Tuning a nanobody against a bacterial acetyltransferase

The target, a bacterial acetyltransferase: MLSYLRYIMKNIIEILDVYGFLGIIRLFRDKLFTILYFNNARIIRCPVYIRGKKKIVGCKNLTTGVNLRIDIIGKGVLKIGDNVQLNDYVHIGVVNSVIIEDNVLIASKVFITDHNHGKYKGEVQSNPLENPINRTLDNKAVLIKKNAWIGEYVSVMPGVTIGEGSVVGAMSVVTKDIPDYAIAVGSPAKVIKSFNFNTNNWK

The starting binder, a 114-residue nanobody: QVQLVESGGGLVQAEGSLRLSCLVSGDIDSSYVIGWYRQAPGKQREFVARIFSKGDTEYADSVRGRFTISKDNSKKTLYLQMGSLQPEDTAVYYCRLIDNRIYWGQGTQVTVSS

A model of the two together, with the target as the first chain:
């Protein structure tokens, strides 16, 4: 009797220690929010901050971490493919379009944007004396192709295509396209490996 | 491979009407956005109208109330009904699809004479 009671109490204490009552409440809150506002998604973990929600298409089986931020301005469109995972503190800014294809994994604190405040190359450029908030939004679509893995703290700049199955190493700044089946790192990101399907390895 | 083929352009008098068509061939996802852009001579390509796969529509302010976008899923065709046409509507009109990529058609010329 007494040893059985001690066993039960130890197990209850361990469950509460691991999960906590508030953690279980958060899971139910997040699941309810998902059913009501993102009925195609698997789970959207709150808090979440979305401007332009009606301009998000897809999201089948989407999983997110906490503090997802999406800002869709004007005529922007965000398409999220099937089985995408966005980890904690991901920020996506859209003025033109951002397409994230199936099975893409976006690690925590990744920033994706298809626009700049101002234009800093080409024939007509922004004047540095102009208030930045008043400068024209320069924009170019972003595409992240299926099965890509974007490492933590990566920034994806306007006009970039990240190729199928490619990997971007943590803290990289992607300013140019990454080919399919490549590993890129750095600021600016550079390809350091490509997958060889004949030898089944990264070189 | 997805292809977009526009048709229905031509010459029309001011205040006239025209209907553009965009035939979509190939396999596309169930979640997409399709619409119309236009480019007048010497100007940048600009948004005109779009329709989301769920049916929601959006229009540029310059065409709201005059143009109507619609789609026929059985024919895989996007339409733009253009009414009360003015000379400033003269442009090449392009069909644009956001699916697994961004696809553009070749364009169809619309010329509105005064």
């Amino acid at each position: 009797m007494l040893s059985y009671l001690r066993y039960i109490m130890k197990n209850i204490i361990e469950i509460l220690d691991v999960y906590g009552f508030l953690g279980i409440i958060r899971l139910f809150r997040d699941k309810l929010f998902t059913i009501l506002y993102f009925n195609n998604a698997r789970i959207i973990r709150c808090p979440v901050y979305i401007r332009g929600k009606k301009k998000i298409v897809g999201c089948k089986n989407l999983t997110t971490g906490v503090n997802l931020r999406i800002d869709i301005i004007g005529k922007g469109v965000l398409k999220i493919g099937d089985n995408v995972q966005l980890n904690d503190y991901v920020h996506i800014g859209v003025v033109n379009s951002v397409i994230i294809e199936d099975n893409v994994l976006i690690a925590s604190k990744v920033f994706i944007t298809d626009h700049n405040h101002g234009k800093y190359k080409g024939e007509v450029q922004s004047n540095p004396l102009e208030n930045p908030i008043n400068r024209t939004l320069d924009n170019k679509a972003v595409l992240i192709k299926k099965n890509a893995w974007i490492g933590e703290y990566v920034s994806v700049m306007p006009g970039v295509t990240i190729g199928e199955g490619s990997v971007v190493g943590a803290m990289s700044v992607v300013t140019k396209d990454i080919p399919d089946y490549a590993i890129a790192v750095g600021s600016p990101a550079k390809v350091i490996k490509s997958f060889n399907f004949n030898t089944n390895n990264w070189k | 491979q997805v292809q977009l083929v526009e048709s229905g352009g031509g010459l029309v008098q001011a205040e006239g009407s025209l209907r553009l068509s965009c035939l979509v061939s190939g396999d596309i996802d169930s979640s997409y956005v399709i619409g119309w852009y236009r480019q007048a001579p010497g100007k940048q390509r600009e948004f005109v109208a779009r329709i989301f796969s769920k049916g929601d529509t959006e229009y540029a302010d310059s065409v709201r109330g005059r143009f109507t976008i619609s789609k026929d899923n059985s024919k895989k065709t996007l339409y733009l009904q253009m009414g009360s046409l003015q000379p400033e509507d003269t442009a090449v009109y392009y069909c644009r699809l956001i699916d697994n990529r961004i696809y553009w058609g070749q364009g169809t010329q619309v010329t509105v004479s005064s």

The nanobody sits where several target strands meet their neighbouring loops. The surface there combines hydrophobic side chains, V57, V77 and I99, with the lysines K55, K75 and K79. The binder's CDR1 lies against V57, V77 and K79, its CDR2 reaches K55, V57 and K75, and its CDR3 stretches from V77 and K79 across to N96, S97 and I99. Residues are numbered sequentially along each chain, with no antibody numbering scheme. All the structures and outcomes here are computed predictions, and none has been tested at the bench.

The first mutant makes two changes in CDR3, R96P and I98S. In the starting design, R96 hydrogen bonds to the target's N96, and I98 rests on the target's V77 and I99. The binder with these changes is predicted to be a much weaker hit than the start, and it cannot be placed on the target with confidence. Serine would give up the hydrophobic contact, while proline removes a backbone NH and could distort the base of the loop. Either might be responsible.

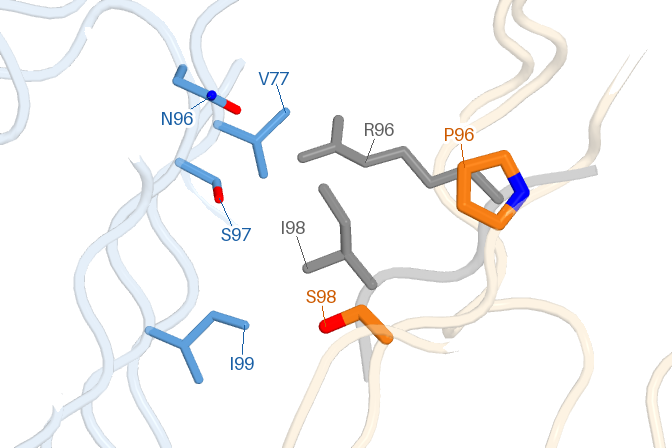
R96P and I98S overlaid on the earlier pose near target V77, N96, S97 and I99, with old side chains in gray, new ones in orange and target residues in blue. Here and below, any dashes link polar atoms that lie close in one sampled model; a bond that most other predictions lack is treated as absent in the text.

The change F52I is in CDR2, where the phenylalanine lies against the target's K55 and V57. Relative to the current lead, still the starting design, it makes the predicted interaction far weaker. No reliable binding arrangement emerges. Isoleucine is also hydrophobic, so the likely issue is shape: a flat ring can cover a valine and the aliphatic stem of a lysine in a way that a shorter, branched side chain cannot.

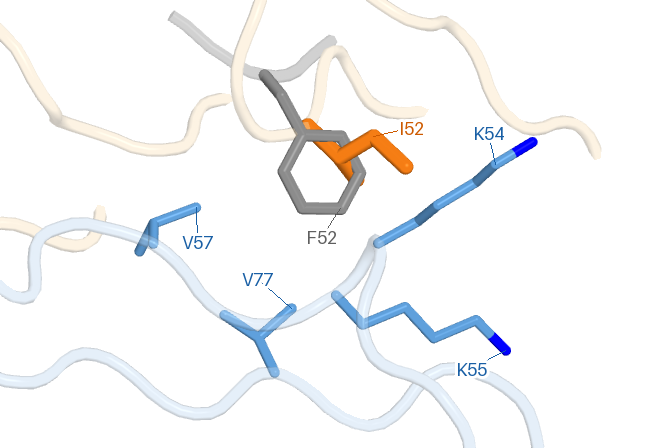
F52I overlaid on the earlier pose, with target K54, K55, V57 and V77.

Next come three CDR3 changes, D99S, N100H and I102L. The binder's D99 forms a salt bridge with target K79, N100 only grazes K79, I99, E101 and L143, and I102 leans on S97. Against the current lead, this mutant wins on predicted affinity, and all three changes are carried forward. The new side chains do little directly: S99 brushes K79, H100 brushes I99 and E101, and L102 is just within reach of I99. The gains appear at their neighbours, as binder I98 now also packs against K79 and binder R101 forms a salt bridge with target E101. The loop probably settles a little differently, though no one change can be given the credit.

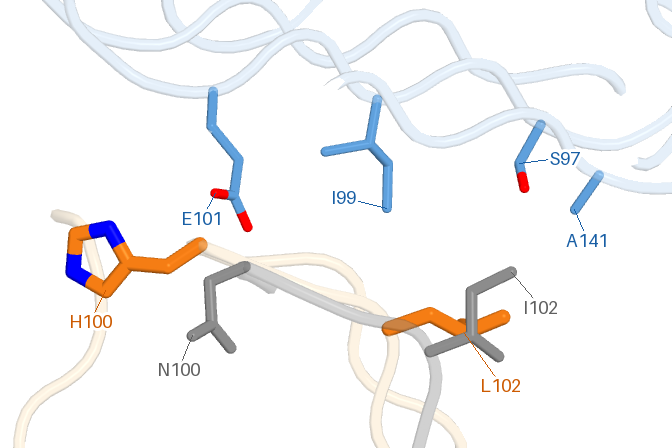
N100H and I102L beside target S97, I99, E101 and A141.

In CDR1, D29Y is paired with S31M. D29 lies against target K79 and forms a salt bridge with it, while sitting near the like-charged D82. S31 has a backbone hydrogen bond to the same lysine. The mutant comes out as a far weaker predicted hit than the current lead, with no dependable position on the target. With D99 already gone, losing D29 leaves K79 without an acidic partner, which may be the cause. The two bulkier side chains could also crowd the loop.

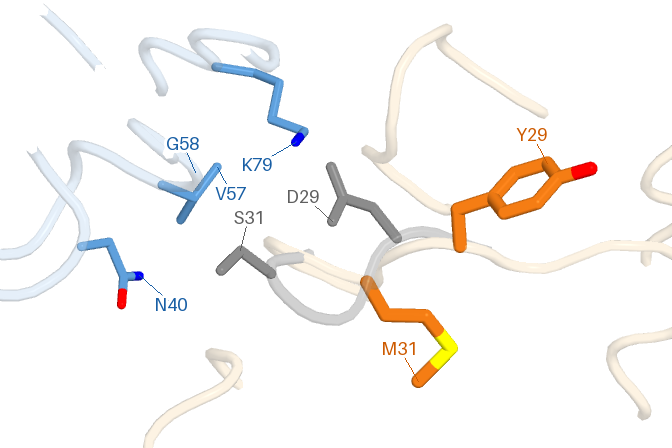
D29Y and S31M overlaid on the earlier pose, with target N40, V57, G58 and K79.

The following mutant combines S31I, Y32R and I98T. S31 makes its backbone hydrogen bond to K79, Y32 lightly touches the target's V57, and I98 packs against V77, K79 and I99. Relative to the current lead, these changes greatly weaken the modelled interaction, and its geometry becomes uncertain. Threonine puts a smaller, more polar group on a hydrophobic patch, and arginine brings positive charge to a surface rich in lysine. Both are plausible costs, but they cannot be separated from each other or from the change at 31.

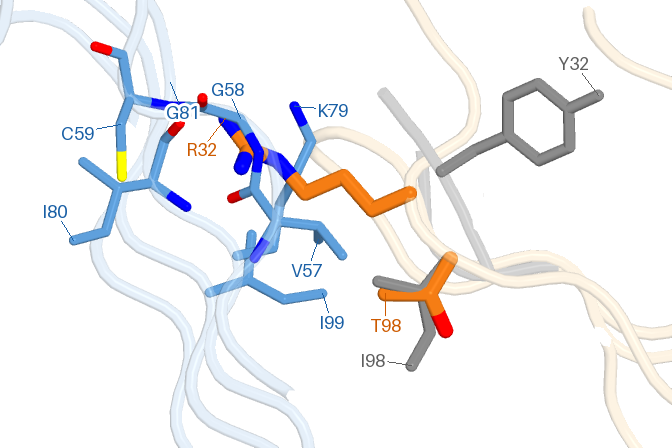
Y32R and I98T overlaid on the earlier pose, with target V57, G58, K79 and I99 among the residues drawn.

Back in CDR2, the changes are E58Q and Y59W. E58 forms a salt bridge with the target's K75, which Y59 only skims. Against the current lead, this variant loses heavily on predicted affinity, and no convincing complex is found. Glutamine has nearly the shape of glutamate but lacks its charge, so the missing salt bridge is a natural suspect. The large tryptophan next door could contribute too.

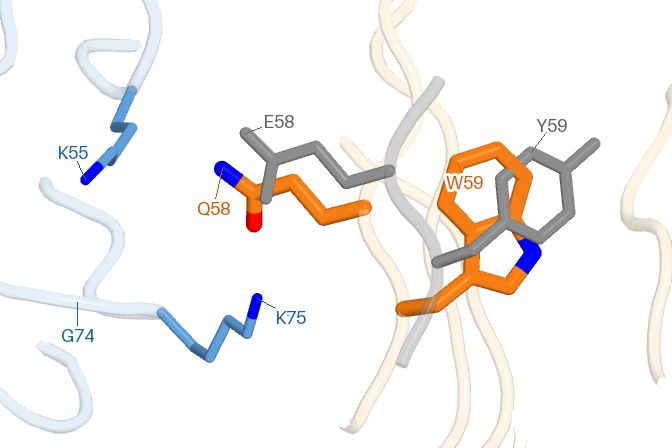
E58Q and Y59W beside target K55, G74 and K75.

Another mutant pairs Y32H in CDR1 with R101S in CDR3. Y32 has only its glancing contact with V57. R101 packs against the target's E101 and forms a salt bridge with it, but also lies close to the positive K145. This binder is predicted to be a stronger hit than the current lead, and both changes are kept. H32 touches V57 as lightly as the tyrosine did, while S101 hydrogen bonds to E101. Elsewhere, binder F52 gains contact with V77 as V33 loses it, E58 gains a salt bridge with K55, and S99 makes a backbone hydrogen bond to K79. Serine may help by keeping a polar link to E101 without the repulsion from K145, although its effect is mixed with that of H32.

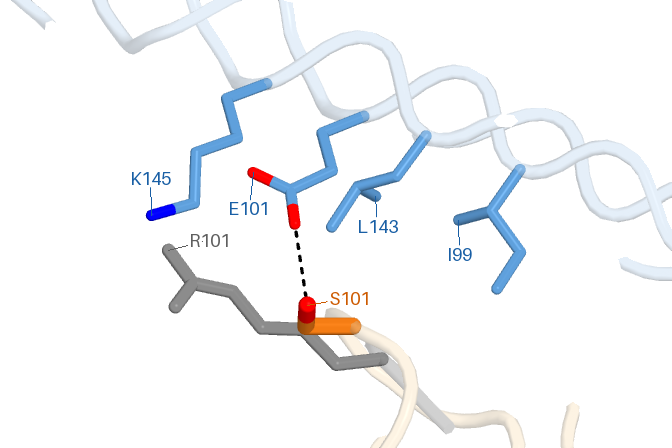
R101S beside target I99, E101, L143 and K145.

S31R, F52V and R96L then alter all three CDRs at once. S31 has its backbone hydrogen bond to K79, F52 covers the target's V57 and V77, and R96 hydrogen bonds to N96. Relative to the current lead, the computed interaction is much weaker, and the binder has no well-defined placement. Since isoleucine alone was so costly at 52, the still smaller valine could well be enough to explain this. An arginine close to K79 may add to the damage.

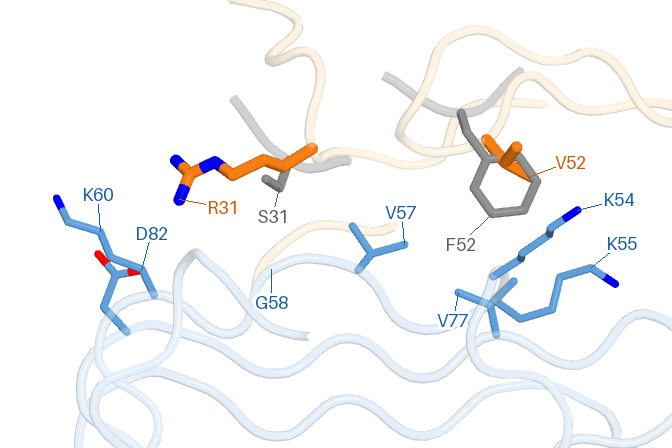
S31R and F52V overlaid on the earlier pose, with target K55, V57, K60 and V77 among the residues drawn.

R96T and L102I both fall in CDR3, where R96 bonds to the target's N96 and L102 now sits firmly against the target's I99. Against the current lead, this variant roughly ties on predicted affinity, and it is not carried forward. T96 makes no persistent contact with the target, and I102 packs on I99 as the leucine did. Small adjustments run through the rest of the interface: binder S31 hydrogen bonds to the backbone of G58, V33 gains contact with V57, R50 shifts its packing from K75 to V77, and I98 loses V77. The hydrogen bond from R96 seems dispensable, unless these shifts make up for it.

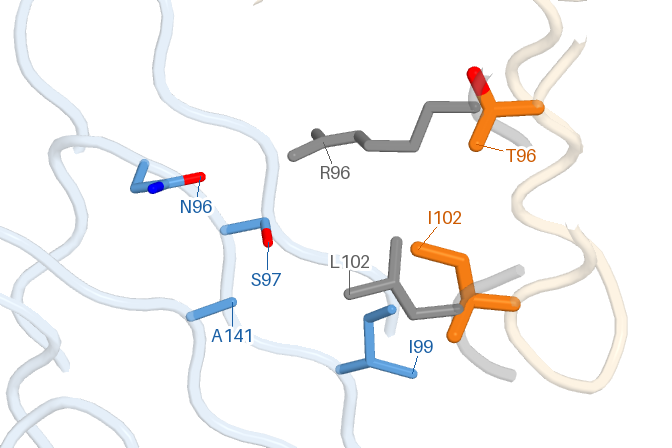
R96T and L102I beside target N96, S97, I99 and A141.

Two aromatic residues enter CDR3 with S101Y and L102F. They replace the serine that hydrogen bonds to target E101 and the leucine that rests on target I99. The resulting binder is predicted to be a far weaker hit than the current lead, and it finds no trustworthy orientation. One or both rings may be hard to accommodate, but this pair alone cannot tell us which.

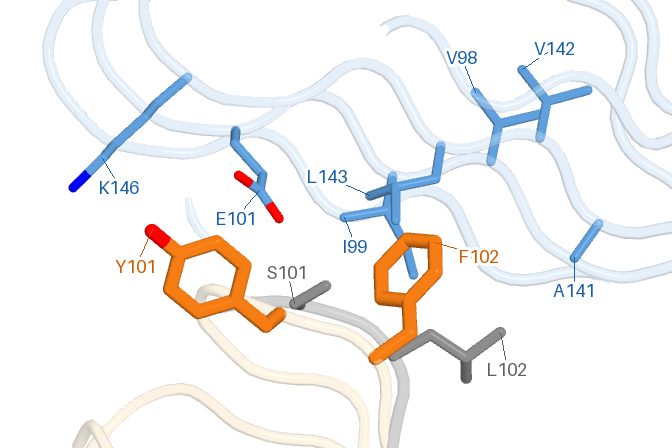
S101Y and L102F overlaid on the earlier pose, with target I99, E101, A141 and L143 among the residues drawn.

The next mutant carries D29T, S31N and L102R. D29 makes the salt bridge with K79 and sits near D82, S31 bonds to K79 through the backbone, and L102 packs on I99. Relative to the current lead, the trio makes the expected interaction far weaker, leaving the binding mode unresolved. It removes the acid beside K79 and puts a charged group against a hydrophobic target residue, and either could account for the loss.

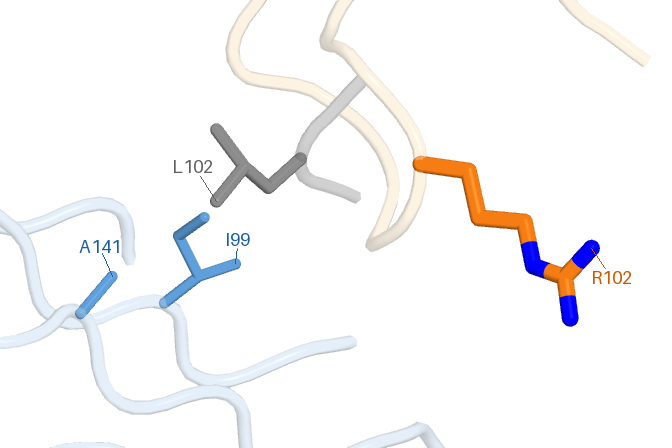
L102R overlaid on the earlier pose, with target I99 and A141.

D29E on its own lengthens, by one methylene, the CDR1 acid that pairs with target K79 near D82. Against the current lead, this variant loses by a wide margin on predicted affinity. E29 still forms the salt bridge with K79, and its like-charged neighbour is now the target's D102 instead of D82. The longer side chain may place the charge less comfortably, but the contacts do not really explain so large a drop.

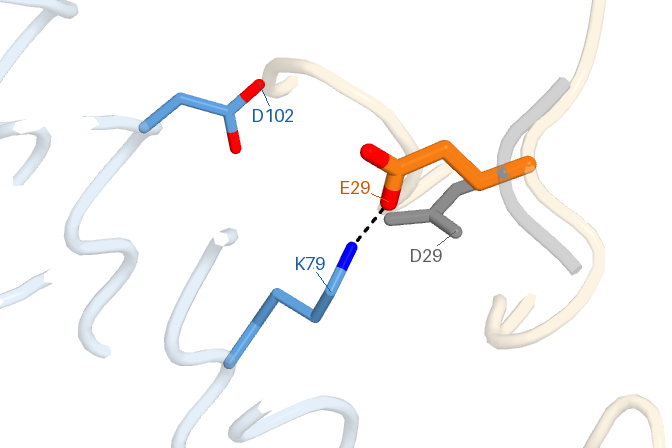
D29E beside target K79 and D102.

R96H replaces just the arginine that hydrogen bonds to the target's N96. This binder is predicted to be a comparable hit to the current lead, which stays as it is. H96 has no lasting contact with the target. Together with the threonine result, this suggests that the hydrogen bond adds little. The earlier losses involving position 96 more likely came from the accompanying changes, or from proline's effect on the backbone.

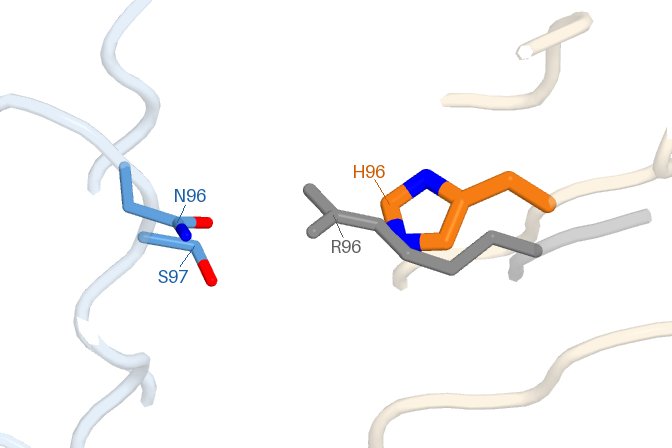
R96H beside target N96 and S97.

S101F changes only the serine that hydrogen bonds to the target's E101. Relative to the current lead, it weakens the predicted interaction sharply, and no confident arrangement remains. Phenylalanine cannot make that hydrogen bond, and it brings a rigid, nonpolar ring up to a charged spot. Size alone is an unlikely explanation, because the long but flexible arginine was accommodated here and could pair with E101.

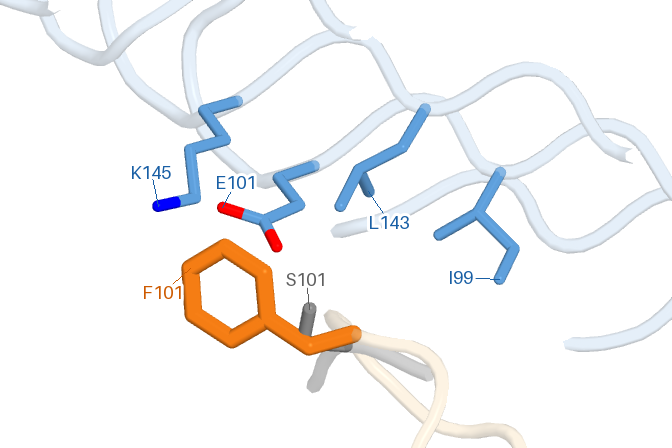
S101F overlaid on the earlier pose, with target I99, E101, L143 and K145.

L102F, also made singly, replaces the leucine resting on the target's I99. Against the current lead, this variant wins on predicted affinity, and the change is kept. F102 retains I99 and spreads onto S97, A141, V142 and L143. Meanwhile binder D29 packs against K79 and is no longer close to D82, S31 loses its backbone hydrogen bond, and R96 switches its hydrogen bond from N96 to S97. The ring probably helps by covering a largely hydrophobic patch that leucine only reached at the edge. It also points to the tyrosine at 101 as the trouble in the earlier double aromatic mutant.

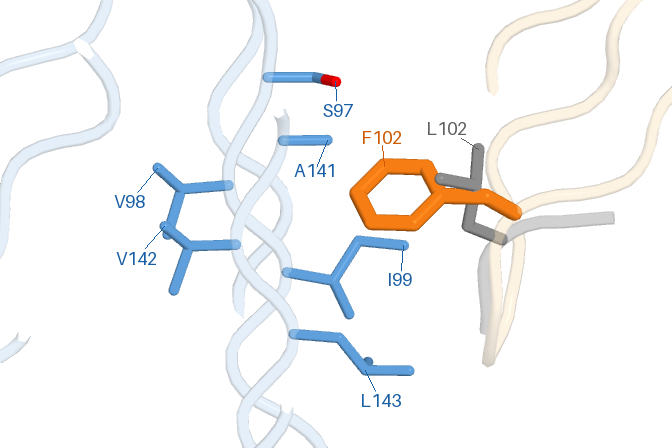
L102F beside target S97, V98, I99, A141, V142 and L143.

That mutant is the best design of the run, differing from the start by Y32H, D99S, N100H, R101S and I102F. It is predicted to bind far better than the starting nanobody, with moderate confidence in the modelled interface.

Its sequence is: QVQLVESGGGLVQAEGSLRLSCLVSGDIDSSHVIGWYRQAPGKQREFVARIFSKGDTEYADSVRGRFTISKDNSKKTLYLQMGSLQPEDTAVYYCRLISHSFYWGQGTQVTVSS

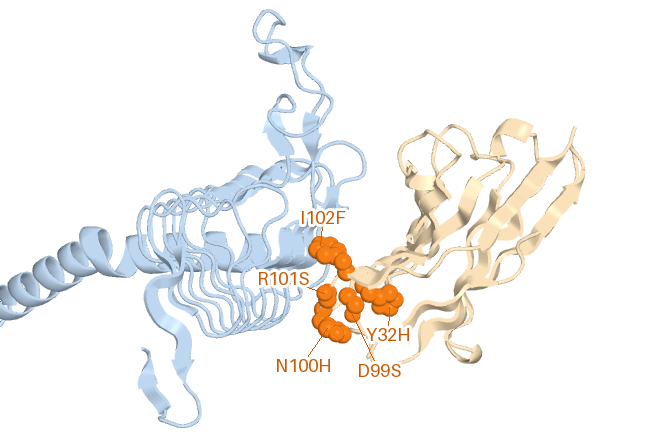
The whole final complex, with the target in pale blue, the binder in pale orange and the side chains that differ from the start as orange spheres.

On this target, the predictions favor aromatic rings on two hydrophobic patches. The binder's F52 covers the target's K55, V57 and V77, where a branched aliphatic residue is a poor substitute. F102 covers the surface from S97 and I99 to A141, V142 and L143, and does better than leucine. Between them, I98 lies on V77, K79 and I99 and seems best kept hydrophobic, though it was only changed alongside other residues.

Around these patches, the predictions favor acids facing the target's lysines. For K79, that means aspartate at binder position 29, where even glutamate fares badly, whereas the acid at 99 can be given up. E58 pairs with K75 or K55 and looks worth keeping, although it was never changed alone. Position 101 suits a small polar residue near the target's E101 and K145, while position 96 accepts histidine or threonine at little predicted cost. The things to avoid are an aromatic ring at 101, losing the ring at 52, and altering D29. More tentatively, avoid polar residues at 98, added positive charge in CDR1 or at 102, and larger residues at 31, since each of these appeared only in combinations that did poorly.